A tyrosine on one helix of the target, coenzyme Q biosynthesis protein 4 homolog from Pentapetalae, offers a binder both an aromatic face and a hydrogen-bonding hydroxyl. Beside it runs a hydrophobic surface edged with charges, which a helical minibinder of 94 residues covers. All structures and outcomes here are computed predictions, not experimental measurements.

Target: MDTDELAYVTMRAREVHDFWHTLFDLPTNLIGETALKVIEFEQMGLPICLLSVVGGTARFSEKQRKMFYRHYFLWAIRAGMQCIDLMCVYYEQHFHEDLEDVRRKLQIVPSPIVP

Starting binder: DRRKAFIRFFRENAEDFLDFAKEAGLDDLVDLFEDFIKSDDDDDDDDKKFFLKLLKSIVSTIIKNFKDAGVDLSPSDAKMIVSFLSRFFHRHFQ

This is the structural model for those sequences.
């Protein structure tokens, strides 16, 4: 990947980050951000995403780390594998659509409900 | 090539990665990053050694965290995790 392509992918990832939180029903806390990095790694293959997952979970409390590994990590891997290529989506065309319809079209499995 | 781009990115942000590893308590990564910062960035053998050590540290950390969380991985789950990890290294790990 040349420098221009890397810059484009990086800029695009930042632009869609907020929408992915909504699509996957992920909070903006440490667990949610880390789960989103798993999905980003599945979609883009950027090594920094995997390093962020490993390092992010190391900074969790024991309770947060157990929550992530019990309920979010495997889900995020599966969700990232199951959804379509999200980097090819024109999110502007979906701003006025019902969220559940958008999720169905993009094959989004939202985050699990944890008891 | 993706390996050289990743290595350049890593070297350009090396102090941030080192600080991150220190704050996270990832002692093996601290040692790895310190050694890598001192290495010659044109040496492909050093780059390969770096990738192999990084993979080992990541895999060990993930396995430990699943164990500590009390998660019994099914064969299907384990296969999915291996596939996930191989994305990081399949083109840069020989």

Each variant mutates the parent sequence, meaning the best binder so far, and replaces it only by scoring above it.

## Variant 1: Helices 3 and 4

The combination p.Asn65Asp + p.Phe66Tyr + p.Phe84Met + p.His92Tyr scores above the starting binder and is carried forward. In helix 3, Asp65 keeps the hydrogen bond to that target tyrosine, Tyr69, and adds a salt bridge to target Arg65, while binder Tyr66 stays against target Tyr69 and Phe73. In helix 4, Met84 covers less than phenylalanine did, retaining target Phe41 and Ile77, and binder Tyr92 hydrogen-bonds to the backbone of target Gly45. The new polar contacts may explain the gain, though no mutation is isolated.

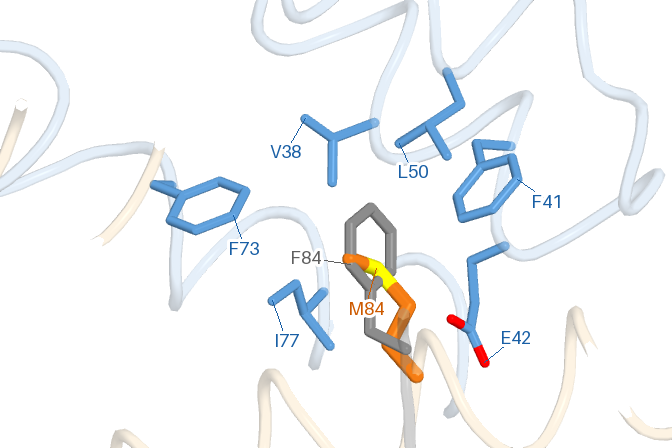
The p.Phe84Met site, with the old side chain gray, the new one orange, and target residues including Phe41 and Ile77 blue. In every panel, a dashed line is a polar contact in that particular model; a bond that most other predictions lack is treated as absent in the text.

## Variant 2: Neighboring histidines

With p.Ala24Ile + p.Asp65His + p.Tyr66His + p.Asp77Val, the binder scores far below the parent sequence. Both histidines still meet target Tyr69, and binder Ile24 and Val77 touch target Ala58 and Leu74, respectively. Histidine cannot replace the negative charge facing target Arg65, however, and that lost salt bridge plausibly contributes.

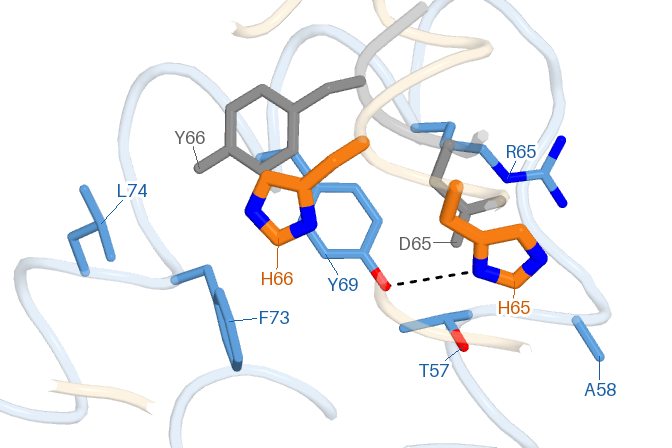
Mutations p.Asp65His + p.Tyr66His beside target Arg65, Tyr69 and Phe73.

## Variant 3: Along helix 3

The pair p.Ile58Pro + p.Asp65Glu scores far below the parent sequence. Binder Pro58 loses target Val54, and proline, lacking an amide hydrogen, probably disturbs helix 3. The longer Glu65 preserves the bridge to target Arg65 but gives up the hydrogen bond to Tyr69.

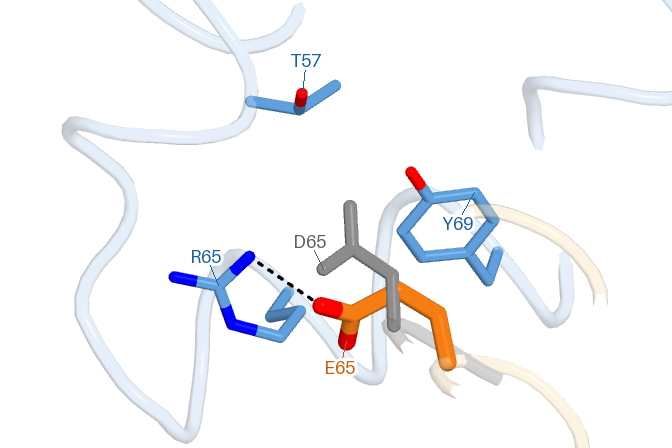
Mutation p.Asp65Glu with target Thr57, Arg65 and Tyr69.

## Variant 4: Positions 6 and 61

Introducing p.Phe6Met + p.Thr61Gln gives a variant that scores above the parent sequence, so both mutations stay. Met6 in helix 1 rests against target Pro47 as phenylalanine did, while binder Gln61 makes no lasting contact where threonine grazed target Val54. These contacts do not explain the gain.

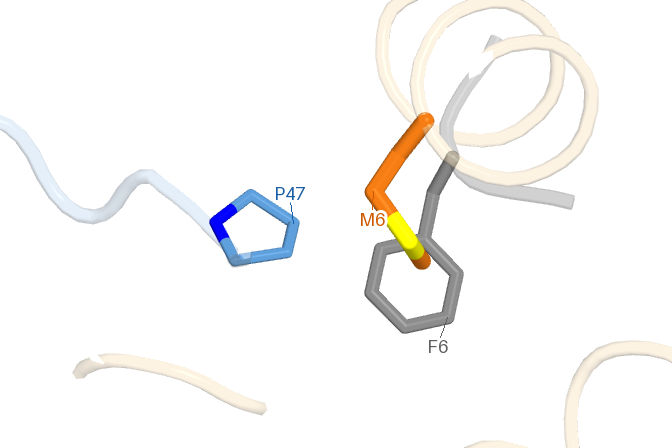
Mutation p.Phe6Met next to target Pro47.

## Variant 5: Across three helices

The set p.Arg2Met + p.Leu29Pro + p.Leu54Ala + p.Ala69Gln scores far below the parent sequence. Binder Met2 reaches target Met1, and binder Gln69 meets target Lys66 instead of Arg65, but the binder's loop residue Val71 loses target Tyr69 and Arg70. Both replaced leucines were marginal at the interface, so any cost there may lie in the binder's fold, particularly with proline in helix 2.

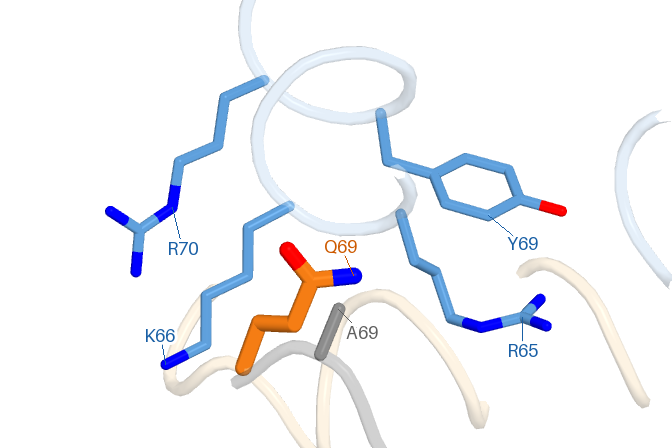
Mutation p.Ala69Gln among target Arg65, Lys66, Tyr69 and Arg70.

## Variant 6: Methionines, histidine and lysine

Together, p.Phe20Met + p.Leu54Met + p.Ile62His + p.Arg87Lys score far below the parent sequence. Contacts largely survive: binder Met20 holds target Val54 and Gly55, and binder Lys87 pairs with target Glu42. His62 in helix 3, however, sets a polar ring against target Tyr69 and Phe73, where shedding water may cost more than it does for isoleucine.

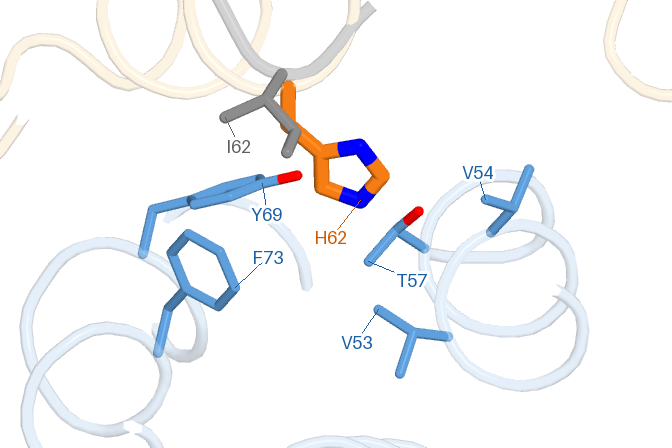
Mutation p.Ile62His near target Val54, Tyr69 and Phe73.

## Variant 7: Exchanging polarity in helix 4

This variant, p.Arg2Ala + p.Ile58Val + p.Met80Gln + p.Arg87Phe, scores below the parent sequence. Binder Val58 keeps isoleucine's partners and Ala2 has none, which points tentatively to helix 4. There Gln80 hydrogen-bonds to target Arg78 but abandons the hydrophobic Leu74 and Ile77, and binder Phe87 forfeits the salt bridge to target Glu42.

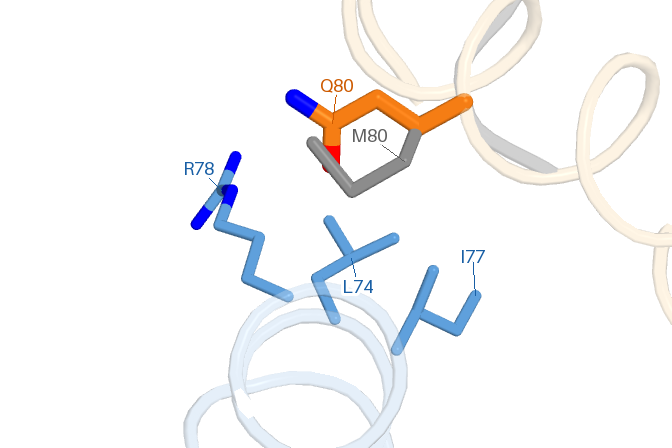
Mutation p.Met80Gln with target Leu74, Ile77 and Arg78.

## Variant 8: Smaller side chains

Trimming helix 4 with p.Asp77Gly + p.Ile81Val scores below the parent sequence. Both original residues lean on target Leu74; glycine only brushes it, and valine retains just target Phe73. Poorer coverage of that leucine and glycine's low helix propensity are both plausible costs.

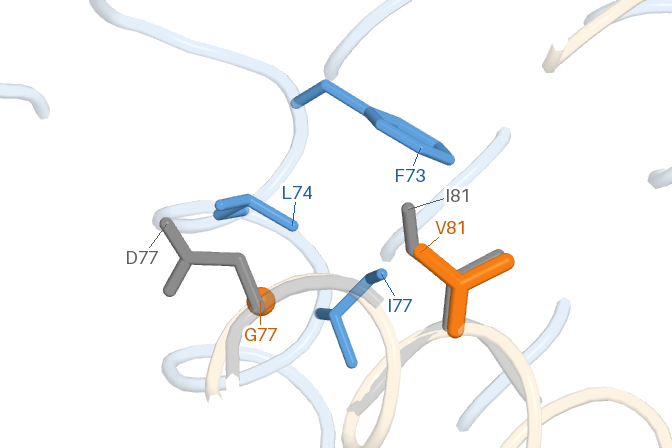
Mutations p.Asp77Gly + p.Ile81Val opposite target Phe73, Leu74 and Ile77.

## Variant 9: Aromatics of helix 1

A binder carrying p.Phe9Ala + p.Phe20Leu + p.Asp77Ile + p.Arg87Lys scores below the parent sequence. Its Ala9 no longer reaches target Pro47 and Ile48, and its Leu20 trades target Val54 and Gly55 for Arg59. The helix 4 replacements retain target Leu74 and Glu42, so thinner hydrophobic coverage by helix 1 seems the likelier cause.

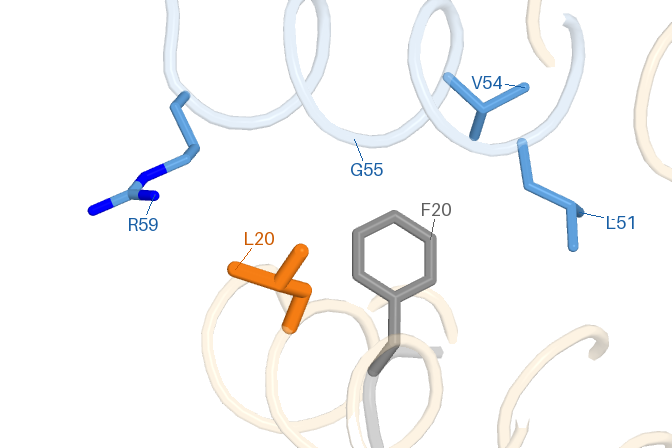
Mutation p.Phe20Leu with target Val54, Gly55 and Arg59.

## Variant 10: Redistributing hydroxyls

The mutations p.Tyr66Phe + p.Ala69Glu + p.Phe88Tyr + p.Tyr92Leu score far below the parent sequence. Binder Glu69 bridges to target Arg65 but also approaches target Glu62, which may repel it. In helix 4, Tyr88 loses target Leu50, and binder Leu92 has no hydroxyl to offer the backbone of target Gly45. Any of these could contribute.

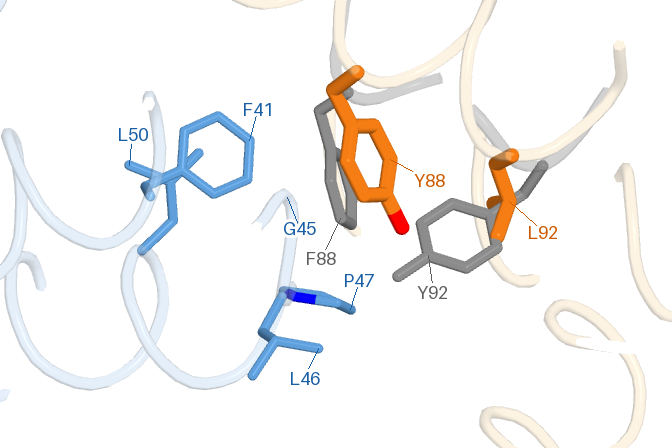
Mutations p.Phe88Tyr + p.Tyr92Leu around target Phe41, Gly45, Pro47 and Leu50.

## Variant 11: Two aspartates

The double mutation p.Asp65Leu + p.Asp77Phe scores far below the parent sequence. Binder Asp65 had engaged target Arg65 and Tyr69, and binder Asp77 target Leu74. The variant cannot be placed reliably on the target, so its contacts are unknown, though removing acids near target arginines may weaken charge complementarity.

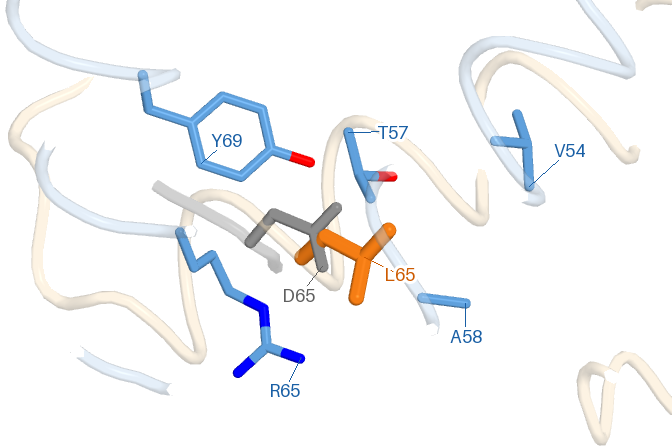
Mutation p.Asp65Leu with target Thr57, Arg65 and Tyr69.

## Variant 12: Positions 55 and 91

Combining p.Leu55Thr + p.Arg91Glu scores far below the parent sequence. Near the end of helix 4, Arg91 had touched target Gly45 and hydrogen-bonded to the backbone of Gln43; glutamate, a poor substitute for a hydrogen-bond donor, does neither. Binder Leu55 only skimmed target Leu50, so threonine may act through the stability of helix 3.

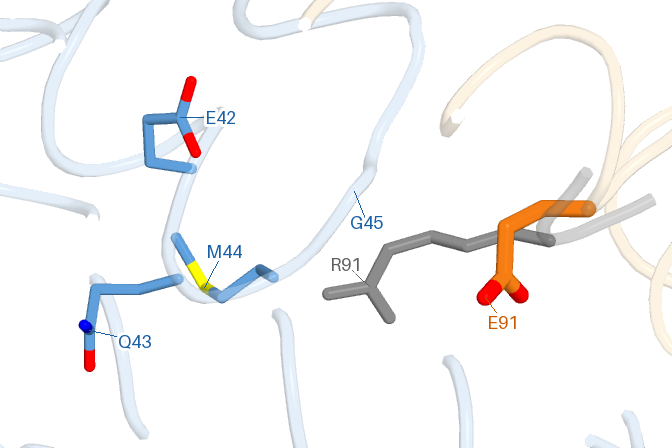
Mutation p.Arg91Glu beside target Gln43, Met44 and Gly45.

## Variant 13: A mutation in every helix

Here p.Phe17Thr + p.Leu29Val + p.Asp65Asn + p.Tyr92Met scores below the parent sequence. Binder Thr17 scarcely reaches target Leu51, and binder Met92 loses the backbone hydrogen bond to target Gly45. The binder's Asn65 still bonds to target Tyr69 but leaves Arg65. The cost may be shared among hydrophobic and polar contacts.

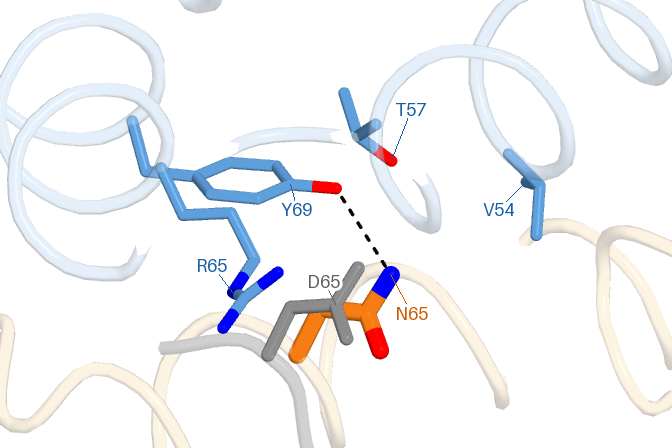
Mutation p.Asp65Asn near target Arg65 and Tyr69.

## Variant 14: Positions 20 and 87

With p.Phe20Leu + p.Arg87Gln, the design scores below the parent sequence. Binder Leu20 keeps target Gly55 but loses Val54, and the binder's neutral Gln87 cannot form a salt bridge with target Glu42. Bridges gained elsewhere, to target Arg65 and Arg78, apparently do not compensate.

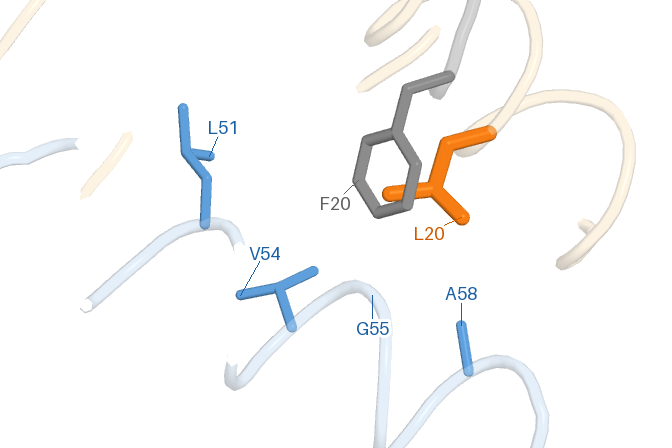
Mutation p.Phe20Leu alongside target Leu51, Val54 and Gly55.

## Variant 15: The amino terminus and helix 4

The pair p.Arg2Pro + p.Leu85Glu scores above the parent sequence and is retained. Pro2 sits at the start of helix 1, where proline is usually tolerated, and touches target Met1, while binder Ala5 gains target Thr3. Binder Glu85 gives up target Phe41 and Leu50, as does binder Phe88. The amino-terminal contacts may outweigh those losses, but neither mutation is tested alone.

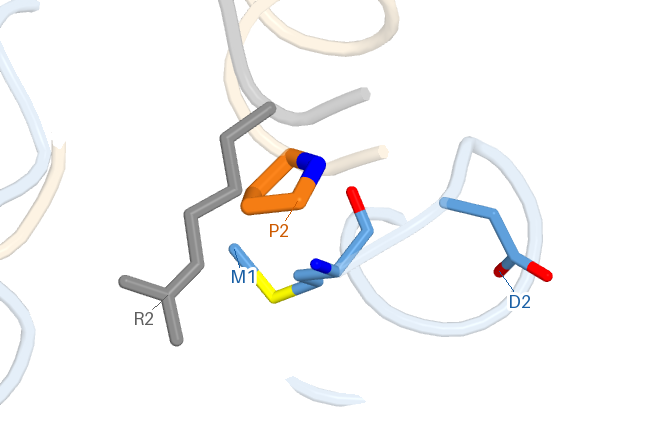
Mutation p.Arg2Pro beside target Met1 and Asp2.

## Variant 16: Glutamines and aliphatic residues

The set p.Ala69Gln + p.Asp77Ile + p.Arg87Leu + p.Phe88Gln scores far below the parent sequence. Binder Gln69 adds a hydrogen bond to the backbone of target Lys66, and binder Gln88 shifts from target Pro47 to Phe41 and Gly45. The aliphatic replacements erase helix 4's salt bridges to target Arg78 and Glu42, probably the greater cost.

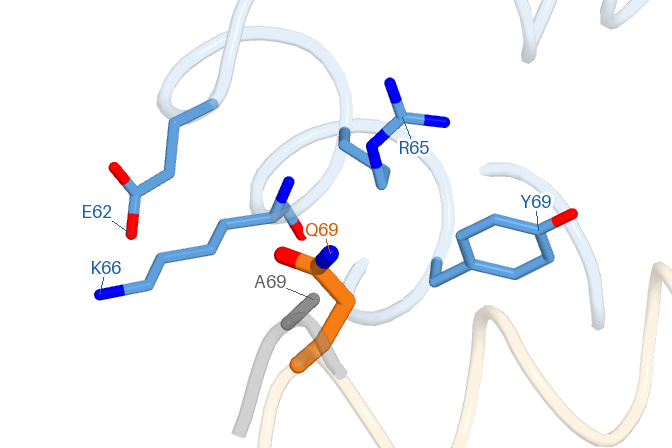
Mutation p.Ala69Gln with target Arg65, Lys66 and Tyr69.

## Variant 17: Positions 66 and 88

The variant p.Tyr66Phe + p.Phe88Ala scores about level with the parent sequence, which stays in place. Binder Phe66 loses a hydrogen bond to the backbone of target Tyr69 but gains Leu74. Binder Ala88 leaves target Pro47 for Phe41 and Gly45, while binder Leu54 and Leu55 pick up that proline, perhaps compensating for the missing ring.

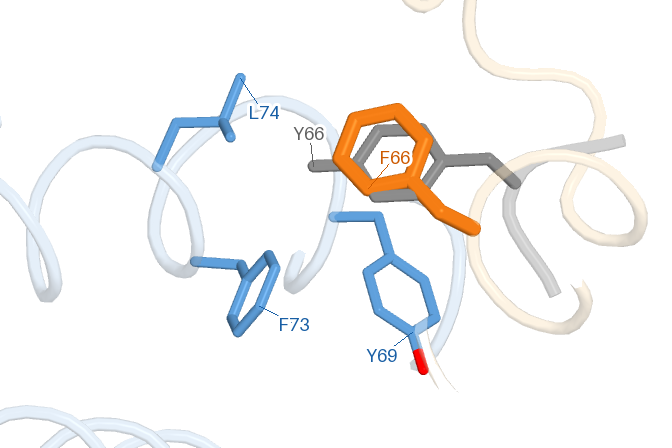
Mutation p.Tyr66Phe against target Tyr69, Phe73 and Leu74.

## The resulting binder

Variant 15 is the best overall, scoring far above the start with a confidently predicted interface. It carries p.Arg2Pro + p.Phe6Met + p.Thr61Gln + p.Asn65Asp + p.Phe66Tyr + p.Phe84Met + p.Leu85Glu + p.His92Tyr.

Final binder: DPRKAMIRFFRENAEDFLDFAKEAGLDDLVDLFEDFIKSDDDDDDDDKKFFLKLLKSIVSQIIKDYKDAGVDLSPSDAKMIVSMESRFFHRYFQ

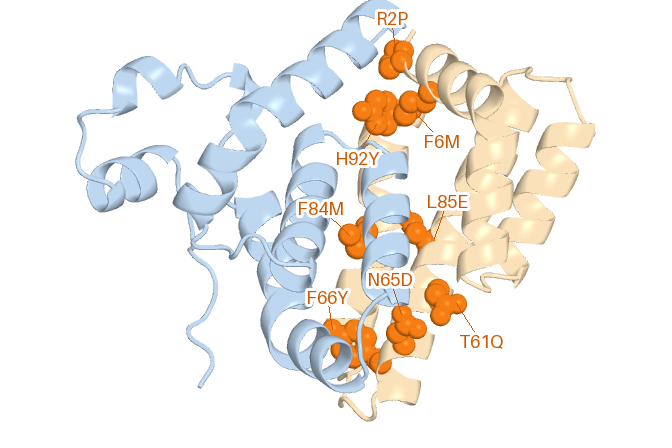
The whole final complex, with the target pale blue, the binder pale orange, and side chains that differ from the start as orange spheres.

The predictions favor a hydrophobic center, with the caveat that mutations always came in groups. Binder phenylalanines 9, 10, 17 and 20 cover the target from Pro47 to Gly55. Binder isoleucines 58, 62 and 81 and methionines 80 and 84 supply nonpolar bulk against target Phe41, Leu50, Phe73, Leu74 and Ile77.

Around that center, they favor matched polar groups: binder Asp65 for target Arg65 and Tyr69, binder Asp77 for target Arg78, binder Arg87 for target Glu42, and binder Arg91 and Tyr92 for the target backbone from Gln43 to Gly45. Binder position 66 appears to accept tyrosine or phenylalanine, position 69 fares best left as alanine, and the ring at 88 can be dispensable. The predictions disfavor designs that put proline or glycine inside helices, shrink the central hydrophobic residues or make them polar, or strip the complementary charges from the rim.